The target is a thioredoxin from Geodermatophilaceae: MGGPTAVLEGLGVRPADADLTVVQFSSAFCGPCRATRARLQHLQATRPGLACVQVDAESHLDAVRALGVRRTPTLLYLDREGRLLGRSDGAPRPQELTALVDAHTGARS

The starting binder is a 115-residue nanobody: QLQLVESGGGLVQAGGSMRLSCAASRNIINLVMGWHRQAPGKQRELVAKIFFTETIYADSVKGRFTISRDNTKNTVYLQMNSLKVEDTAVYYCAARGEDSLELYWGQGTQVTVSS

Co-folded model of the target and the binder:
Amino acid sequence: MGGPTAVLEGLGVRPADADLTVVQFSSAFCGPCRATRARLQHLQATRPGLACVQVDAESHLDAVRALGVRRTPTLLYLDREGRLLGRSDGAPRPQELTALVDAHTGARS
Amino acid sequence: QLQLVESGGGLVQAGGSMRLSCAASRNIINLVMGWHRQAPGKQRELVAKIFFTETIYADSVKGRFTISRDNTKNTVYLQMNSLKVEDTAVYYCAARGEDSLELYWGQGTQVTVSS
Repeated sequence: MGGPTAVLEGLGVRPADADLTVVQFSSAFCGPCRATRARLQHLQATRPGLACVQVDAESHLDAVRALGVRRTPTLLYLDREGRLLGRSDGAPRPQELTALVDAHTGARS
Repeated sequence: QLQLVESGGGLVQAGGSMRLSCAASRNIINLVMGWHRQAPGKQRELVAKIFFTETIYADSVKGRFTISRDNTKNTVYLQMNSLKVEDTAVYYCAARGEDSLELYWGQGTQVTVSS
């Protein structure tokens, strides 16, 4: 019955705690997953409004199915109200990721 | 079109050993291969997975189970030593591409560990 928000809350995602929450689904043996995680960690170091949640997809296959996650990495972007702003199916381009984060964390141009 | 067929299951006494095999219908060299298990009334859980030379094991089987593969035979193995009653389950072979969460599953083989 619950939508994507309920599934994500079951994974421990708390969108109200940040301006932007990025949920990354990852799998074992995934180089692009590691690279994307490192970029998010780098962005988070200077954007206090950014929260990042790392989910091991193979430990949460029911959630993966419910959210339509078919490949890794997959990133879900949530506002403070838990609304899905968008998603990346596969590793996002670094410039696109940075721009999305800056647009939603209150960074000033 | 990947088919996986498990074999080697059966009844074994606690403390014993058993080797499971998983024959694949095509080349597996570029696939993440693994074993999962499902005991009655429980969710299916990861046991082990292998990609090239790298392996990952569930904590409950570390030191007792070994996953290996023979790419020339398109076969993956699970050597299970020091078996415990709680290892009783249907064991499933699984395969996926490196960046895919779409798993191919075998039909499973029963492993029963008696005390």

Residues are numbered sequentially along each chain, not by an antibody scheme. Every structure and outcome here is a computed prediction, with no experiment to confirm it.

The site on the target spans a loop from S27 to C30 with P32 just beyond it, a helical stretch carrying A57, E58, L61 and V64, and another loop from V69 to T72. In the starting model, the target's F29 is surrounded by the binder's V32 from CDR1 and K49, F51, E54 and I56 from CDR2. The binder's K49 and R96 form salt bridges with the target's E58, while CDR3 lies along the helical stretch and the second loop. Each step edits the best design so far, called the parent.

## Step 1: V32M

Is V32M, in CDR1, expected to keep, gain or lose binding? It is likely to lose a great deal.

The parent's valine rests against the target's F29. With methionine there, the binder can no longer be placed reliably, so there are no new contacts to read. A longer side chain may simply not fit where the compact valine sits.

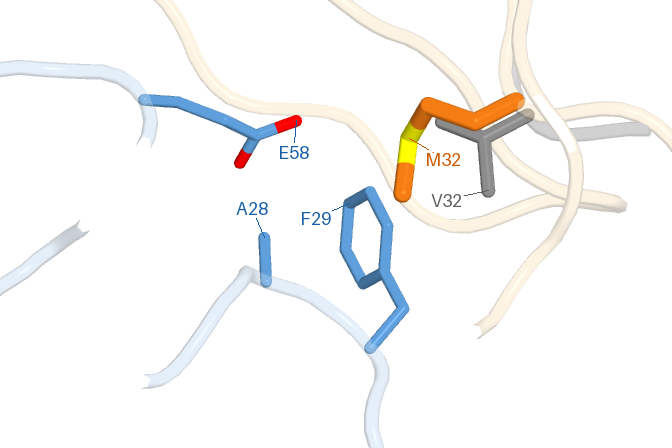
V32M beside the target's A28, F29 and E58, with the old side chain in gray, the new one in orange and target residues in blue. These views use one predicted model apiece and draw its polar contacts as dashes; the description keeps to bonds found in a majority of the models.

## Step 2: E98M/L101M/E102D

Consider E98M/L101M/E102D, all in CDR3. Does it raise, lower or preserve binding? It lowers predicted binding sharply.

In the parent, E98 only grazes the target, L101 nestles among the target's A57, V64 and V69 to T72, and E102 forms a salt bridge with the target's R70. The variant has no dependable binding mode. Reshaping the leucine or shortening the acid could each do harm, but this step cannot separate them.

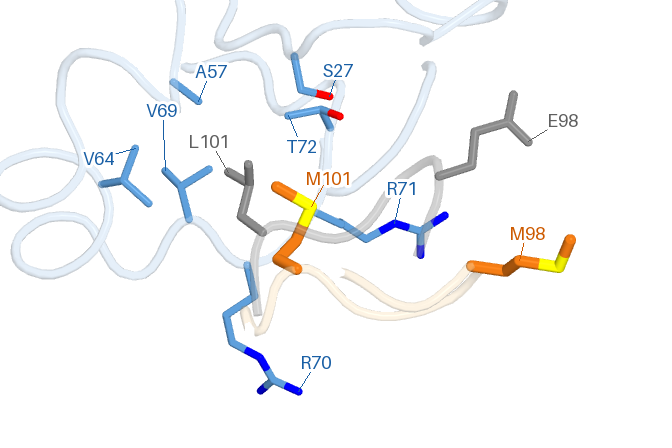
L101M and E98M laid onto the parent's pose, near the target's A57, V64 and V69 to T72.

## Step 3: E54R

Is E54R, in CDR2, expected to enhance or reduce affinity? It is expected to do neither, and the parent stays.

Both side chains lie against the target's F29. Arginine also brings its positive charge near the target's R34, at no evident net cost, which suggests that charge matters little here.

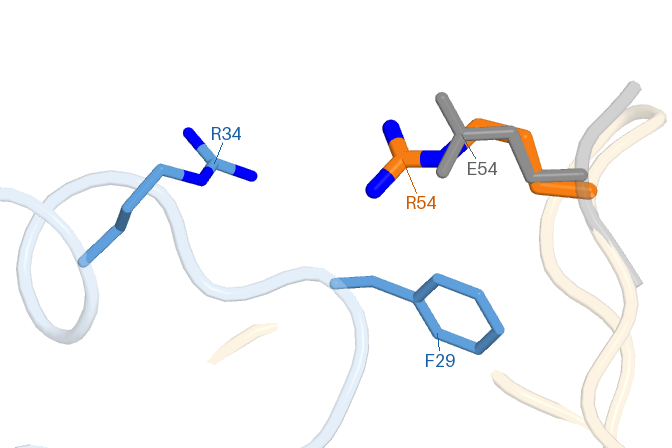
E54R with the target's F29 and R34.

## Step 4: K49E

Does K49E, in CDR2, keep, gain or lose binding? The prediction is a heavy loss.

The parent's lysine touches the target's A28 and F29 and pairs with its E58. With glutamate, the modelled complex becomes uncertain. The edit puts a negative charge near the target's acidic E58, so repulsion is a plausible cause.

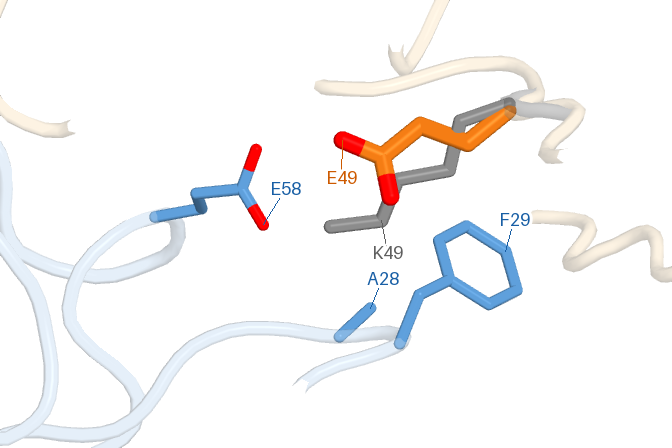
K49E laid onto the parent's pose, with the target's A28, F29 and E58.

## Step 5: F51S/E54D/D99Y

Take F51S/E54D/D99Y, spanning CDR2 and CDR3. Does it raise, lower or preserve binding? It raises predicted binding, and this variant becomes the parent.

The smaller S51 and D54 both stay in contact with the target's F29. Binder position 99 gives up its salt bridge to the target's R71, and the new tyrosine lies against the target's C30 and P32, keeping the backbone hydrogen bond to T72. An aromatic ring suits such a nonpolar patch, though this step alone cannot credit any one edit.

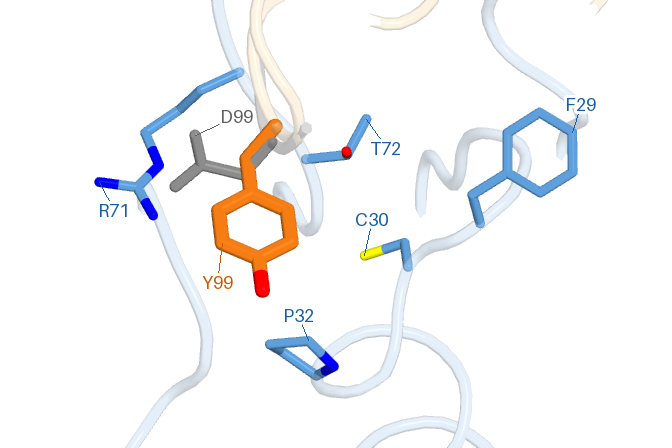
D99Y with the target's F29, C30, P32, R71 and T72.

## Step 6: Y99F

Should we expect Y99F to enhance or reduce affinity? Neither: predicted affinity is about the same, and the parent keeps tyrosine.

Phenylalanine makes the same contacts with the target's C30 and P32 and the same backbone bond to T72. The ring seems to be the useful part, with the hydroxyl adding little.

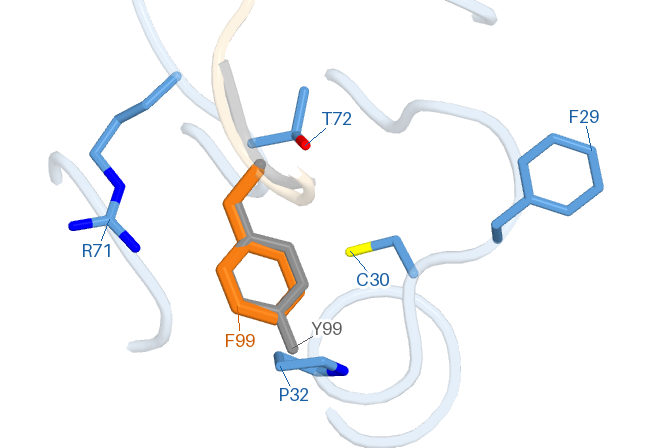
Y99F with the target's C30, P32 and T72.

## Step 7: S51M/T55M/Y99M

Will S51M/T55M/Y99M keep, gain or lose binding? It is likely to lose much of it.

The parent's S51 contacts the target's F29, T55 only brushes that ring, and Y99 covers the target's C30 and P32. With three methionines, no trustworthy arrangement emerges. Trading the flat tyrosine for a flexible chain may contribute, but so may either CDR2 edit.

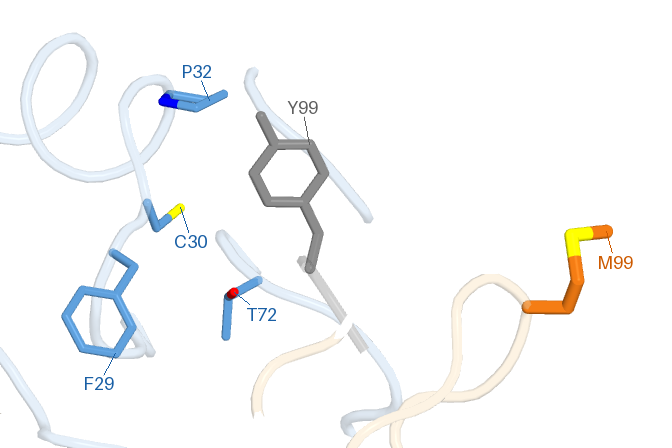
Y99M laid onto the parent's pose, with the target's F29, C30, P32 and T72.

## Step 8: K49M/R96E/S100W

Consider K49M/R96E/S100W. Is binding raised, lowered or preserved? It is predicted to fall steeply.

The parent's K49 and R96 both pair with the target's E58, while S100 sits at the fringe of the target's R70 and R71. The edits remove both positive charges, introduce an acid and add a bulky ring, leaving the binder's position unresolved. The changed charge facing E58 is a reasonable suspect, though it is not isolated here.

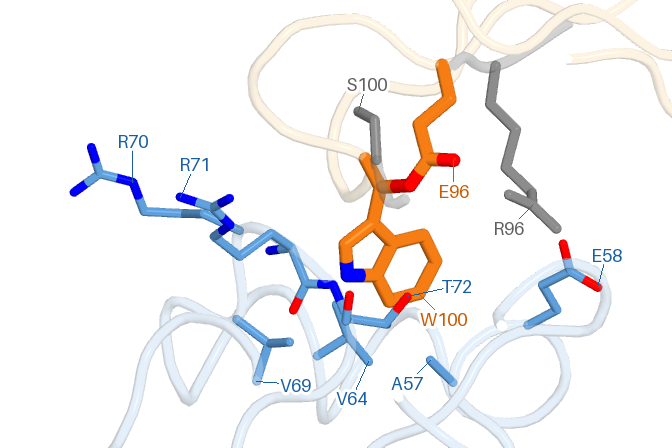
S100W and R96E with target residues including E58, R70 and R71.

## Step 9: R96E

Is R96E alone expected to enhance or reduce affinity? It is expected to reduce it greatly.

This CDR3 arginine donates a hydrogen bond to the backbone of the target's A28 and forms a salt bridge with E58. Glutamate can do neither and probably repels E58. No reliable complex is predicted, so this edit is enough for a loss like that in step 8, although its companions there are not thereby shown to be harmless.

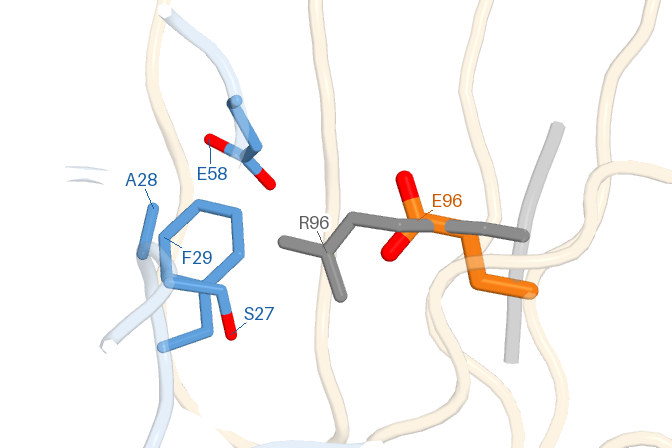
R96E with the target's S27, A28, F29 and E58.

## Step 10: S51F

Is S51F, which restores the starting residue, expected to keep, gain or lose binding? It is likely to gain, and the new parent carries just E54D/D99Y.

Both serine and phenylalanine contact the target's F29, but a ring presumably offers it more nonpolar surface. The gain in step 5 apparently comes despite F51S, a reminder that a helpful set of edits can carry an unhelpful one.

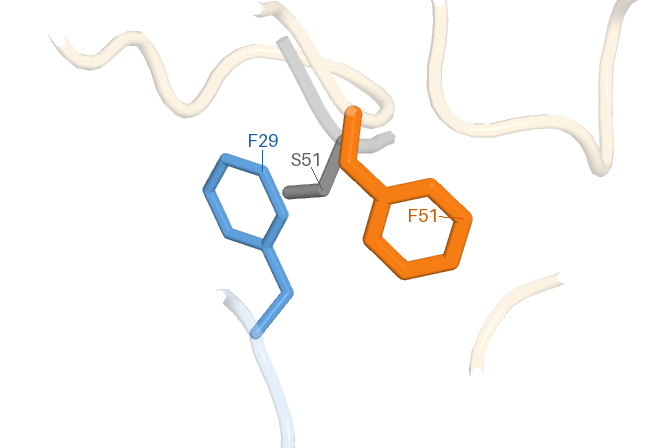
S51F with the target's F29.

## Step 11: Y99D

Now take Y99D, another return to a starting residue. Does it raise, lower or preserve binding? It lowers predicted binding.

Aspartate regains the salt bridge with the target's R71 and keeps the backbone bond to T72, but gives up the contacts with C30 and P32. With binder position 99 now isolated, covering that patch appears to be worth more than the charge pair.

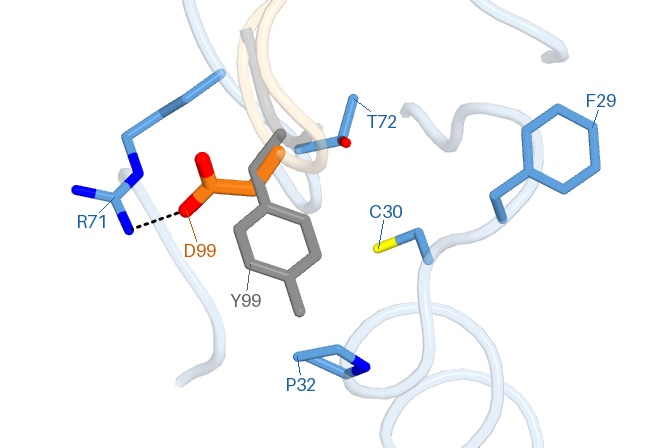
Y99D with the target's C30, P32, R71 and T72.

## Step 12: F51V

Would F51V enhance or reduce affinity? It is expected to reduce it.

Valine is hydrophobic and still reaches the target's F29, so the contact partner is unchanged. Since phenylalanine outperforms both valine and serine, the position probably benefits from a broad aromatic surface.

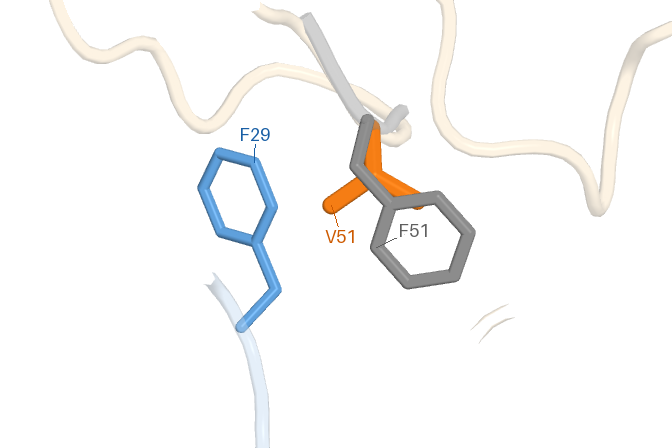
F51V with the target's F29.

## Step 13: R96G/Y99D/L101V

Does R96G/Y99D/L101V keep, gain or lose binding? A large loss is predicted.

The edits remove the arginine that holds the target's A28 and E58, take the ring away from its C30 and P32, and shorten the side chain that reaches its A57 and V64. The resulting model is too uncertain to interpret. Y99D is unfavorable alone, but the share of the other two edits is unknown.

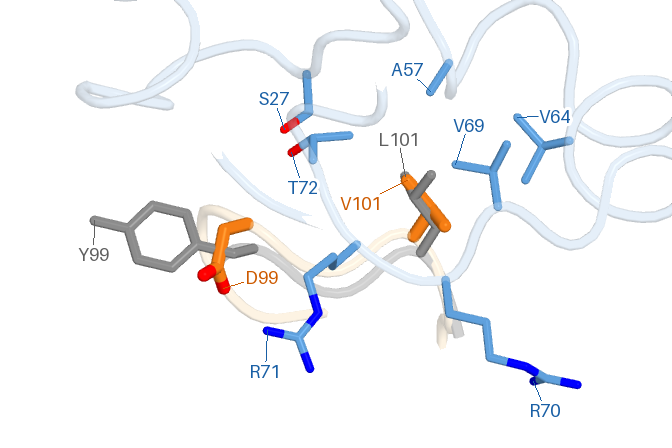
L101V and Y99D with the target's A57, V64 and V69 to T72.

## Step 14: Y99D/S100N/L101R

Consider Y99D/S100N/L101R. Does binding rise, fall or hold? In the prediction it falls a long way.

Besides losing the tyrosine and altering the peripheral S100, the binder puts a long, charged side chain where leucine fills a largely nonpolar pocket. It finds no convincing fit. Arginine is plausibly a poor match there, especially beside the target's R70 and R71, but that edit is not tested alone.

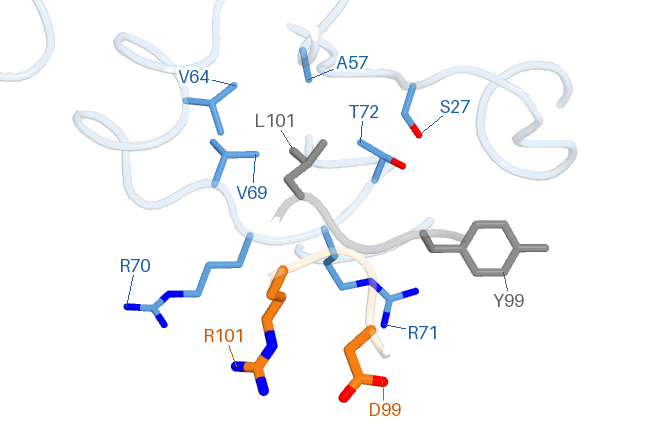
L101R and Y99D laid onto the parent's pose, with the target's A57, V64 and V69 to T72.

## Step 15: K49S

Is K49S expected to enhance or reduce affinity? It is expected to enhance it, and the parent becomes K49S/E54D/D99Y.

Serine keeps the contact with the target's F29 but loses both the contact with A28 and the salt bridge to E58, so the contacts do not explain the gain. Perhaps lysine is costly to confine here when the binder's R96 already pairs with E58. The trouble with K49E now looks more like the added acid than the missing lysine.

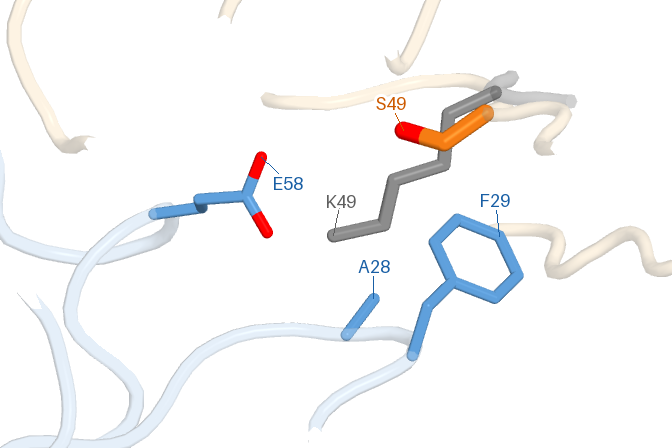
K49S with the target's A28, F29 and E58.

## Step 16: L101F

Should L101F keep, gain or lose binding? It is likely to lose a great deal.

Phenylalanine retains the backbone hydrogen bond to the target's R70, but its side chain leaves V69, R70 and R71 and picks up the target's S27, E58 and L61. The binder's Y99 also loses touch with the target's C30. The ring may be too bulky for the pocket, shifting the rest of CDR3.

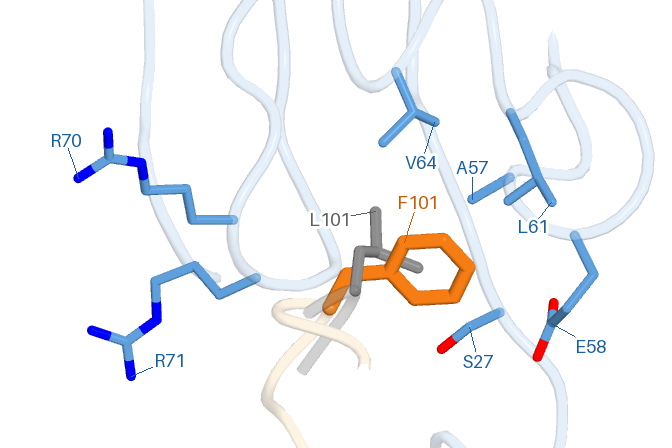
L101F with the target's S27, A57, E58, L61, V64, R70 and R71.

## Step 17: F51G/T55I/R96L

Take F51G/T55I/R96L. Does it raise, lower or preserve binding? It lowers predicted binding drastically.

Glycine strips away the ring that meets the target's F29, and leucine cannot reproduce arginine's polar bonds to the target's A28 and E58. The parent's T55 makes only glancing contact. The variant has no well-defined placement, and although F51G and R96L are the likelier causes, neither is isolated.

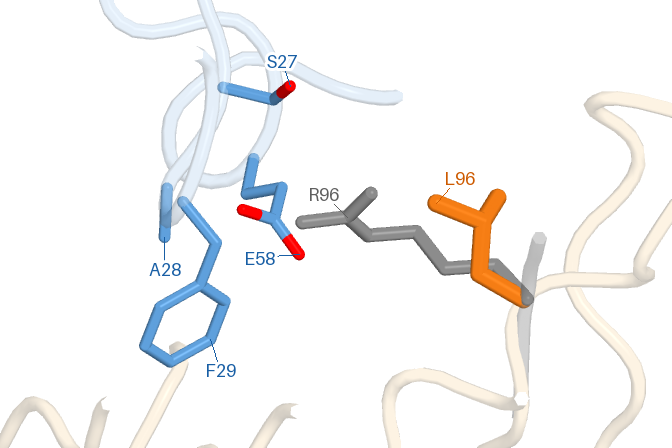
R96L laid onto the parent's pose, with the target's S27, A28, F29 and E58.

## Step 18: Y99D alongside S49

With S49 now in the parent, is Y99D expected to enhance or reduce affinity? It is expected to reduce it.

As in step 11, aspartate exchanges contact with the target's C30 and P32 for a salt bridge to R71, while the backbone bond to T72 persists. The preference for the ring holds with either lysine or serine at binder position 49.

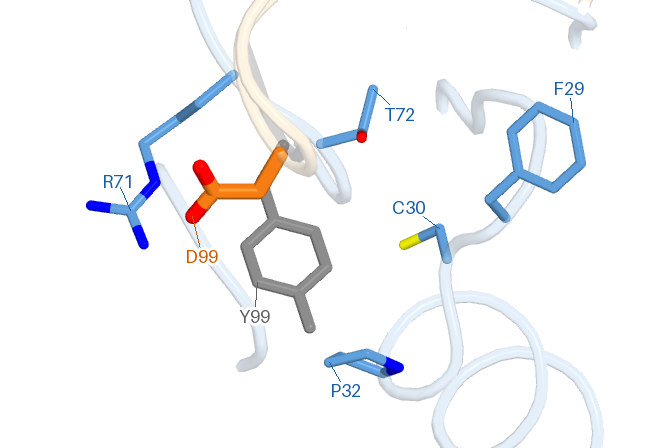
Y99D with the target's F29, C30, P32, R71 and T72.

## Step 19: L101A

Is L101A expected to keep, gain or lose binding? It is likely to lose binding.

Alanine keeps the backbone bond to the target's R70 and still touches V69 to R71, but no longer reaches A57, V64 or T72. It probably leaves the pocket partly empty, which costs less here than introducing the larger phenylalanine.

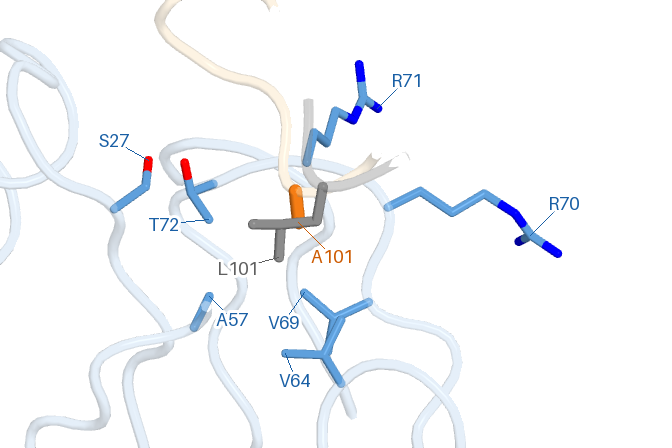
L101A with the target's A57, V64 and V69 to T72.

## What this target wants

The best design is K49S/E54D/D99Y, from step 15, which has a confidently modelled interface and is predicted to bind far better than the start: QLQLVESGGGLVQAGGSMRLSCAASRNIINLVMGWHRQAPGKQRELVASIFFTDTIYADSVKGRFTISRDNTKNTVYLQMNSLKVEDTAVYYCAARGEYSLELYWGQGTQVTVSS

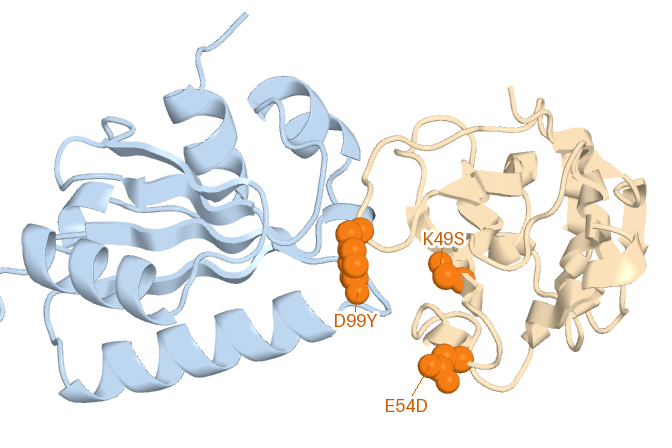
The whole final complex, with the target in pale blue, the binder in pale orange and the side chains changed by K49S/E54D/D99Y as orange spheres.

In the binder's CDR3, the predictions favor arginine at 96 to meet the target's A28 backbone and E58, tyrosine or phenylalanine at 99 to cover its C30 and P32, and leucine at 101 to fill the pocket between its A57, V64 and V69 to T72. Binder positions 99 and 101 also form backbone hydrogen bonds with that loop. The binder's E102 pairs with the target's R70, and its L103 and W105 rest on the target's L61, though none of these three is tested alone.

Around the target's F29, the predictions favor valine over methionine at binder position 32, phenylalanine over serine or valine at 51, and a small, neutral serine at 49. Position 54 appears tolerant, and E54D has no demonstrated benefit of its own.

The predictions argue against acids at binder positions 49 and 96, which face the target's E58, against giving up the ring at 99 for a salt bridge, and against making the side chain at 101 much smaller or bulkier than leucine.